# Fitting a minibinder to a YwqK family antitoxin

A surface that mixes aromatic rings with charged groups poses a chemical problem: a binder must cover the greasy parts without stranding polar atoms that give up their water. Here that surface belongs to a bacterial YwqK family antitoxin, and the binder has 69 residues. All structures and outcomes are computed, so read every effect on binding as a prediction.

Target sequence: MIKPHIFIFLLLFISNIFSQQEFNIKSLINVDGIYKKIGSMEPAAGLVFSRVKNKKMNMGRLINGKKQGYWIEIHRDERRLEETYKDGQLDGSVSLYYKNGQKEWRHTYNHGILDGPYTKWYKNGQRSVEGAFENGDAVGIWAWWNEQGKVIKKEIYKKGTRGYLMGYKKYISKYVISNP

Starting binder: MLTRREKRRFLRLFKNGSSIRFKSRAELYDMKHKALEFAFEFLSENPDKKYQFFIFMDDDRIRFNRREL

Co-folded model of the target and the binder:
Amino acid sequence: MIKPHIFIFLLLFISNIFSQQEFNIKSLINVDGIYKKIGSMEPAAGLVFSRVKNKKMNMGRLINGKKQGYWIEIHRDERRLEETYKDGQLDGSVSLYYKNGQKEWRHTYNHGILDGPYTKWYKNGQRSVEGAFENGDAVGIWAWWNEQGKVIKKEIYKKGTRGYLMGYKKYISKYVISNP
Amino acid sequence: MLTRREKRRFLRLFKNGSSIRFKSRAELYDMKHKALEFAFEFLSENPDKKYQFFIFMDDDRIRFNRREL
Repeated sequence: MIKPHIFIFLLLFISNIFSQQEFNIKSLINVDGIYKKIGSMEPAAGLVFSRVKNKKMNMGRLINGKKQGYWIEIHRDERRLEETYKDGQLDGSVSLYYKNGQKEWRHTYNHGILDGPYTKWYKNGQRSVEGAFENGDAVGIWAWWNEQGKVIKKEIYKKGTRGYLMGYKKYISKYVISNP
Repeated sequence: MLTRREKRRFLRLFKNGSSIRFKSRAELYDMKHKALEFAFEFLSENPDKKYQFFIFMDDDRIRFNRREL
């Protein structure tokens, strides 16, 4: 028969094990693609925040030292960056918004590589560039507009020879632009 | 639209395989977009040049490279 105070102690112990850690982004360093607390050898896991004018601003989550899910960053110029991560790689939508909430651009990533729609806008909400990437290559019809909404250029890009960099540095994202 | 000075800078960055670090991800993306604009404009204005432009990006860095076809 388990005595009540032992049971209560076990419950408190279990509760502590499931507590989430929180890190100020300034307390973290990235070592070979793994976020760690400065002075620690262990990958960071938990919630990441920054302080802007003494206000806590949640940024996103780390799992085994890698970014996961939605990440939000408010910049000095008050633009808002939203990124989608899976296992430390950009995966899904990435968007930048002006201070007033207007879209500046939106890209689509798959496993760290541009793959899908690519759109930019002027501050007046008119599209400035629209096209697509496939596995890092610009493909299909690309169009450019002026601020009045008139097309100023169109190009058709065929999927060309894949131009992989054969260096020894690992990168999160790759983009290739070849002749149309 | 890129200025002549910016075009010369990106041409050097791609030729030399340069790497640039940023303190802000928004500034990193700003540079990336200018680099893409350069590549699109350069190839459009120089159809006889057989280049591929590569842009590699990680948490705080962009690396540029160029391949001749």

Each variant makes one substitution in the current lead, which is initially the starting binder.

## Variant 1

Does K to A at position 32 send predicted binding up, down or nowhere?

Result: Up, and this variant becomes the current lead. In the binder's second helix, K32 hydrogen-bonds to target H107 and Y109, whereas alanine makes no lasting contact. Elsewhere, binder R25, E27 and L36 gain packing against target E73, H75 and Y175, respectively. Removing a long, flexible side chain may let the helix settle better, outweighing the lost bonds.

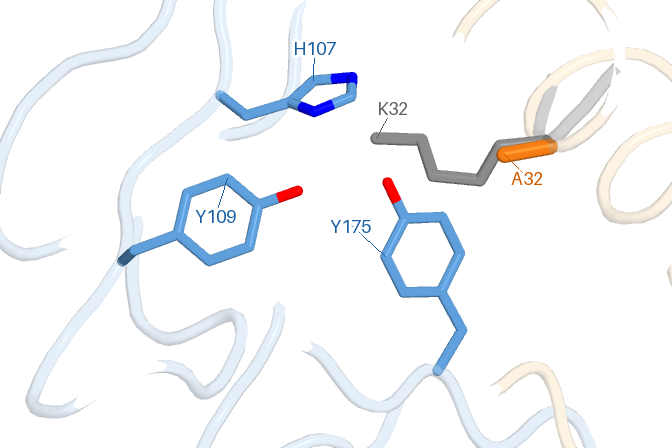
K to A at position 32 beside target H107, Y109 and Y175, with the old side chain gray, the new one orange and target residues blue. Dashes in these pictures mark polar contacts in a single prediction; the discussion ignores those that don't recur across predictions.

## Variant 2

How does I to T at position 55 compare with the current lead in predicted affinity?

Result: It matches closely, so the lead stays. In the second strand, I55 packs against target Y175, while threonine forms a backbone-to-backbone hydrogen bond with target V176 in a shifted pose. The changes may offset each other.

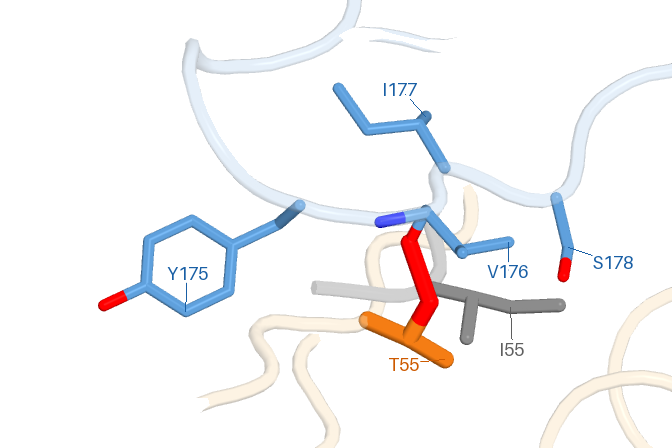
I to T at position 55, with target Y175, V176, I177 and S178.

## Variant 3

Is F to M at position 40 tolerated without loss of predicted affinity?

Result: Yes, it is about unchanged, and the lead stays. F40, in the second helix, rests against target A138, W142, W144 and Y157. As the pose shifts, methionine keeps W142 and Y157 and reaches target Y164. A flexible hydrophobic chain can apparently stand in for the ring.

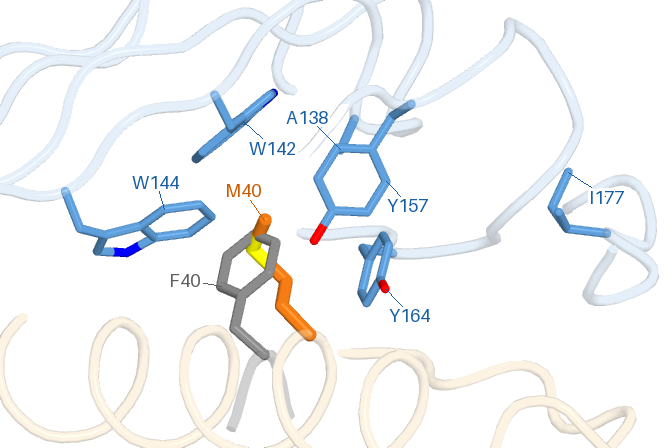
F to M at position 40, with target A138, W142, W144, Y157, Y164 and I177.

## Variant 4

Is H to L at position 33 predicted to give the better binder?

Result: No, it is predicted to be far worse and is dropped. H33, in the second helix, packs against target W105, H107, Y118 and K120 and hydrogen-bonds to H107. With leucine, no reliable binding arrangement emerges, so there are no new contacts to compare. Histidine is both flat and polar, and this aromatic patch probably needs one or both properties.

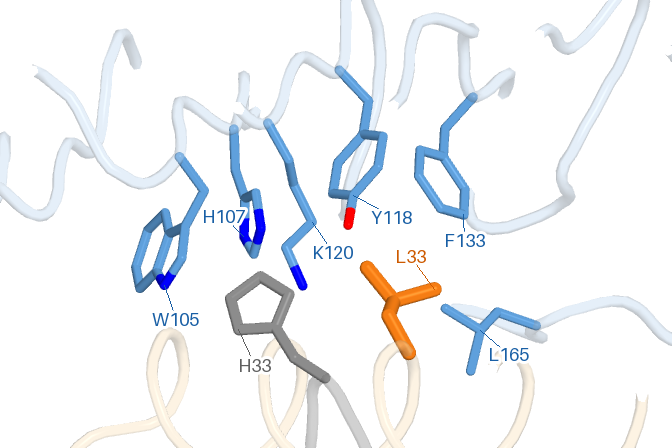
H to L at position 33, with target W105, H107, Y118, K120, F133 and L165.

## Variant 5

With F to H at position 53, is modelled binding stronger or weaker?

Result: Neither, and the lead stays. F53, in the second strand, only grazes target Y175. Histidine holds no steady contact, and the pose moves. There seems to be little packing to lose.

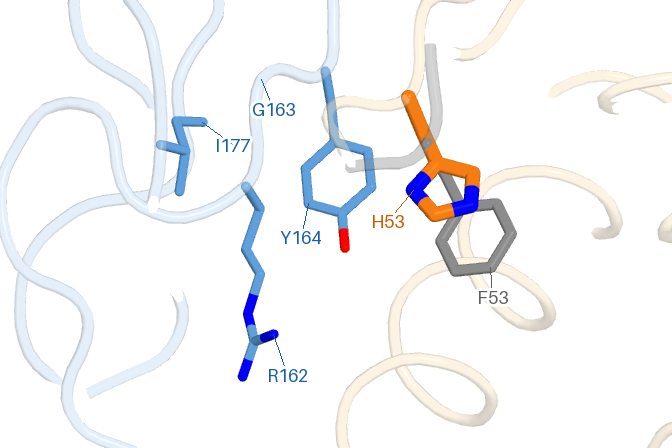
F to H at position 53, with target R162, G163, Y164 and I177.

## Variant 6

What is the verdict on L to V at position 36?

Result: Unfavorable, with weaker predicted binding, so leucine stays. From the second helix, L36 packs against target Y118 and Y175, but valine reaches only Y175. Binder H33 gains a hydrogen bond to target W105, evidently too little to compensate. Valine is shorter and less comfortable in a helix, and either could contribute.

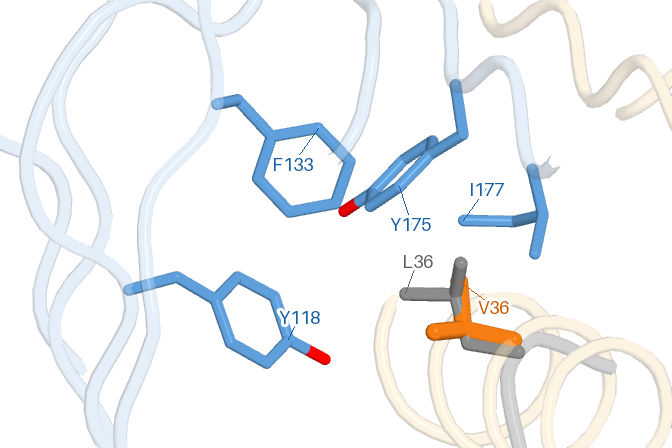
L to V at position 36, with target Y118, F133, Y175 and I177.

## Variant 7

Up, down or flat: what does A to T at position 26 do to predicted binding?

Result: Up, and this variant becomes the current lead. Early in the second helix, A26 packs only against target H75. Threonine keeps that contact, adds target L96, and hydrogen-bonds to target E73 through both backbone and side chain. Its hydroxyl and methyl groups seem well matched to a spot with a carboxylate and a leucine nearby. Elsewhere, binder L36 gains target F133, while binder R25 and H33 lose packing against target E73 and K120, respectively.

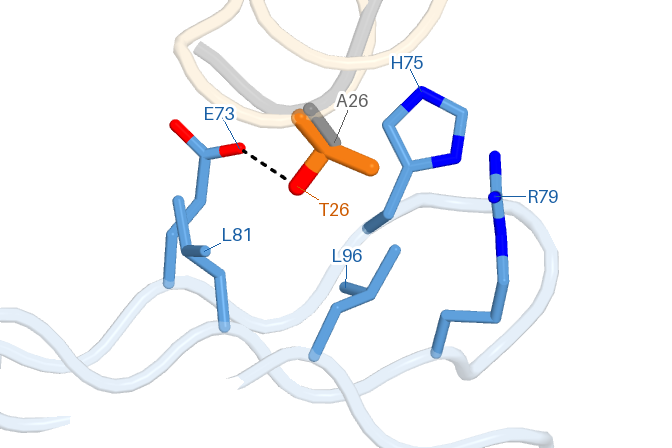
A to T at position 26, with target E73, H75, R79, L81 and L96.

## Variant 8

How does E to T at position 27 measure up in predicted affinity?

Result: It is about level, so the lead stays. E27, in the second helix, packs against and hydrogen-bonds to target H75, which threonine merely brushes. The pose shifts, and binder L43 and K49 lose target N179. These contacts appear dispensable.

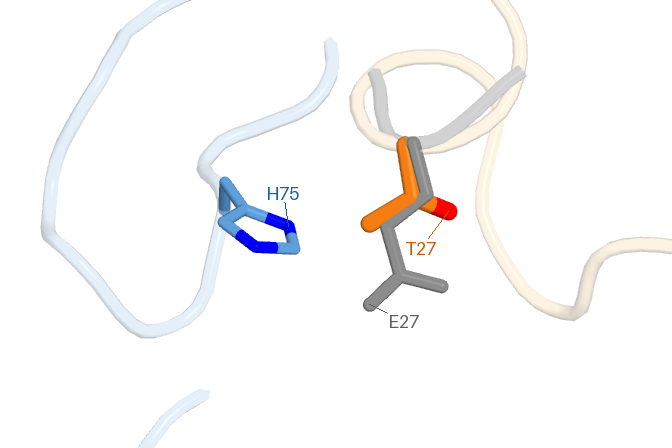
E to T at position 27, with target H75.

## Variant 9

Can the binder take L to M at position 69 without losing predicted affinity?

Result: Yes, with no clear change, and the lead stays. The terminal L69 has no steady target contact, and methionine only skims target R162, probably too lightly to matter.

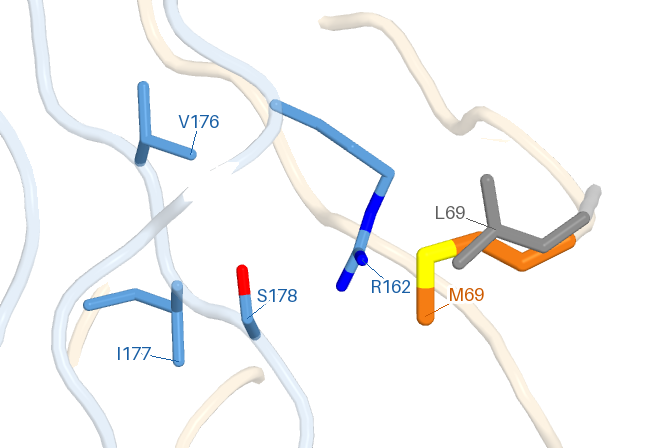
L to M at position 69, with target R162, V176, I177 and S178.

## Variant 10

Does D to A at position 30 make a better predicted binder?

Result: No, a worse one, so aspartate stays. D30, in the second helix, forms a salt bridge with target R79 while lying near the like-charged target E104. Alanine has no lasting contact, and binder H33 and L36 lose packing against target Y118 and F133, respectively. The salt bridge is likely worth more than the repulsion costs, and may help seat the helix.

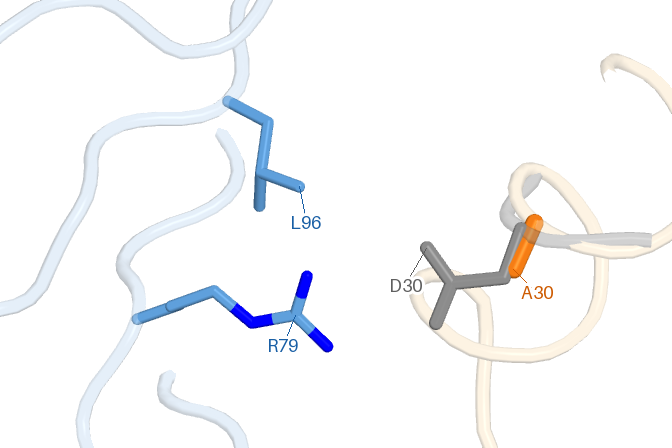
D to A at position 30, with target R79 and L96.

## Variant 11

Would N to H at position 46 strengthen or weaken predicted binding?

Result: Neither, and the lead stays. Neither side chain holds a target contact from this loop. A salt bridge appears between binder E27 and target R76, without evident benefit.

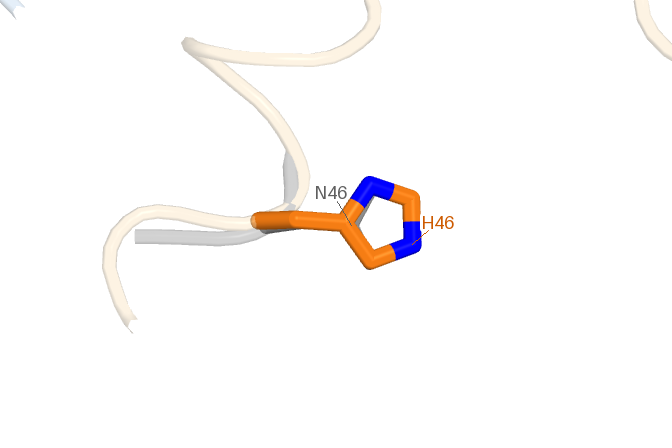
N to H at position 46, with no target residue close enough to draw.

## Variant 12

What is the verdict on R to Y at position 63?

Result: Neutral for predicted binding, and the lead stays. R63, in the third strand, has no steady target contact in the current lead. Tyrosine packs against target M166, but binder L36 loses target F133, possibly an even trade.

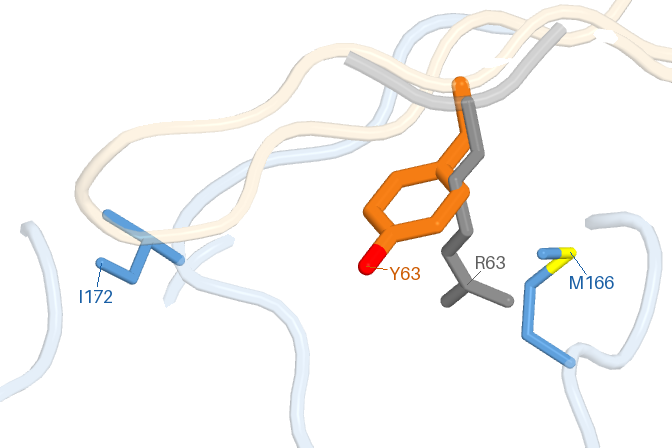
R to Y at position 63, with target M166 and I172.

## Variant 13

Is predicted binding up, down or flat after Q to E at position 52?

Result: Flat, so the lead stays. Q52, in the second strand, lightly touches target V176 and I177, and glutamate holds neither. The added charge seems to sit outside the main interface.

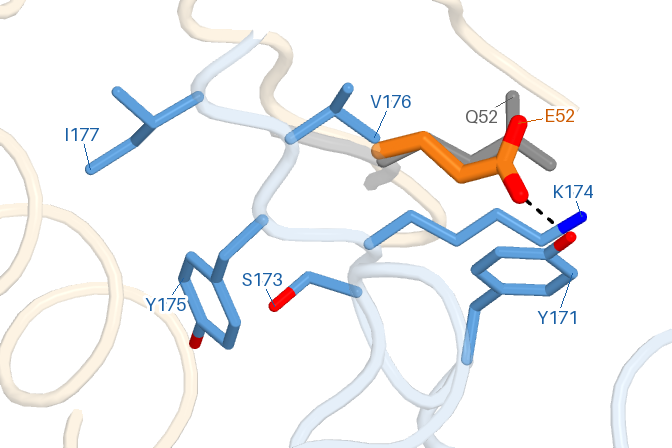
Q to E at position 52, with target Y171, S173, K174, Y175, V176 and I177.

## Variant 14

How does K to Y at position 49 compare in predicted affinity?

Result: It comes close to the current lead, which stays. The loop residue K49 makes a backbone hydrogen bond to target N179. With tyrosine, the pose moves and the bond disappears, suggesting that it contributes little.

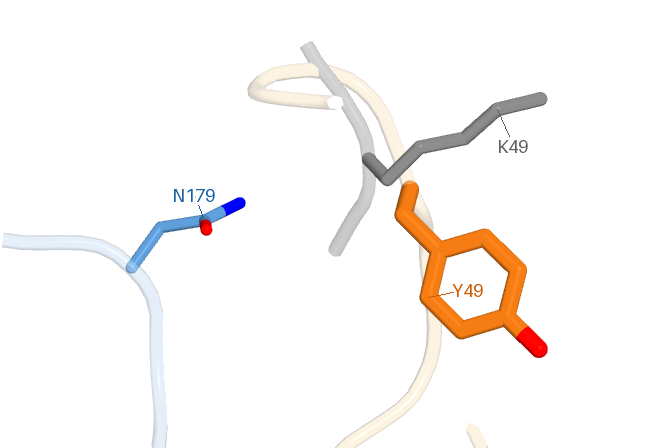
K to Y at position 49, with target N179.

## Variant 15

Does predicted affinity survive Y to M at position 51?

Result: Yes, essentially unchanged, and the lead stays. Y51, in the second strand, just brushes target I177, S178 and N179, while methionine has no steady contact. The ring probably adds little at this edge.

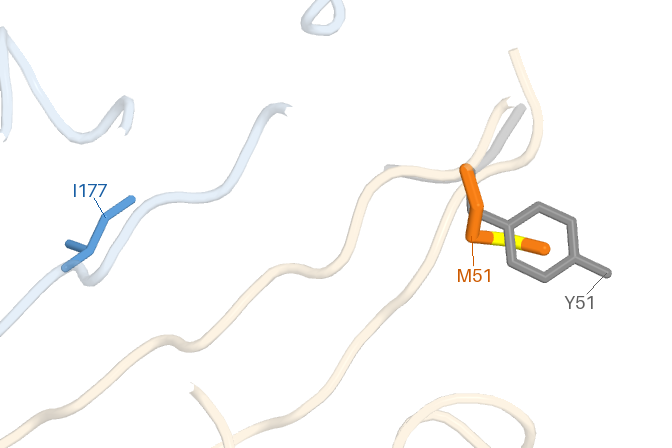
Y to M at position 51, with target I177.

## Variant 16

Is R to K at position 63 predicted to bind better?

Result: No, comparably, and the lead stays. Unlike arginine, lysine packs against target Y171, while binder R61 comes near the like-charged target K170. As with tyrosine here, an extra contact brings no clear advantage.

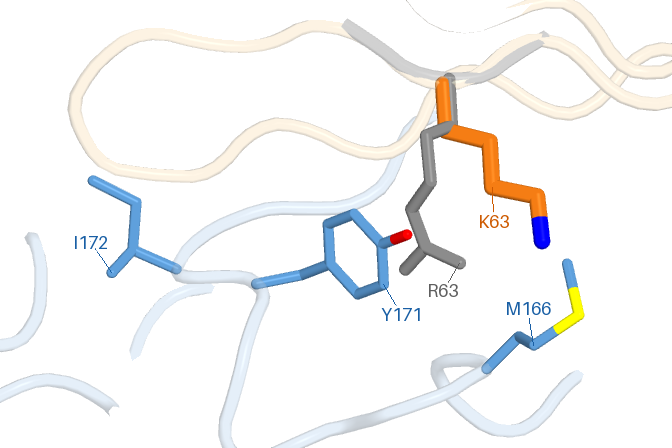
R to K at position 63, with target M166, Y171 and I172.

## Variant 17

Stronger or weaker: what is predicted for K to S at position 49?

Result: Neither, and the lead stays. Serine preserves lysine's backbone hydrogen bond to target N179. Since tyrosine loses that bond and fares similarly, neither the bond nor the positive charge appears essential.

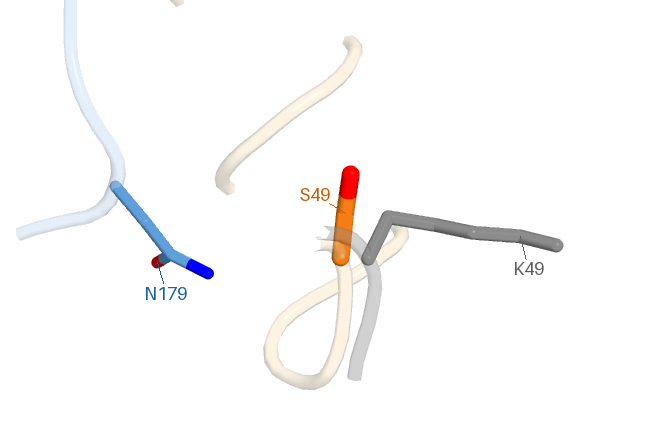
K to S at position 49, with target N179.

## The best design

Variant 7 is best overall, combining K to A at position 32 with A to T at position 26. It is predicted to bind far better than the starting design, and its interface is modelled with confidence.

Final binder: MLTRREKRRFLRLFKNGSSIRFKSRTELYDMAHKALEFAFEFLSENPDKKYQFFIFMDDDRIRFNRREL

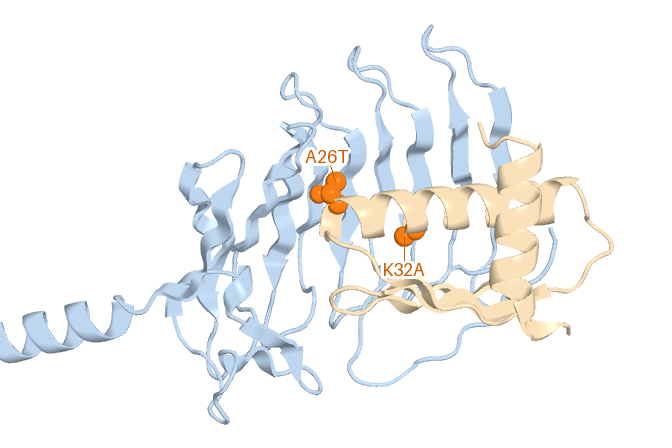
The final complex, with the target pale blue, the binder pale orange and the side chains that differ from the start as orange spheres.

## What this target wants

The predictions favor an interface carried by the binder's second helix. They support threonine at 26 for target E73, H75 and L96, an acidic side chain at 30 for target R79, and histidine at 33 against target W105, H107 and Y118. Position 36 benefits from leucine's reach toward target Y118, while position 40 accepts phenylalanine or methionine against target W142 and Y157. At 32, small alanine does better than lysine. Binder R25, Y29 and L43 also contact the target, but their requirements are untested.

The strand and loop substitutions tried make little predicted difference. The predicted losses all come from the helix, so avoid removing the charge at 30, shortening the leucine at 36 and, above all, trading the polar ring at 33 for leucine.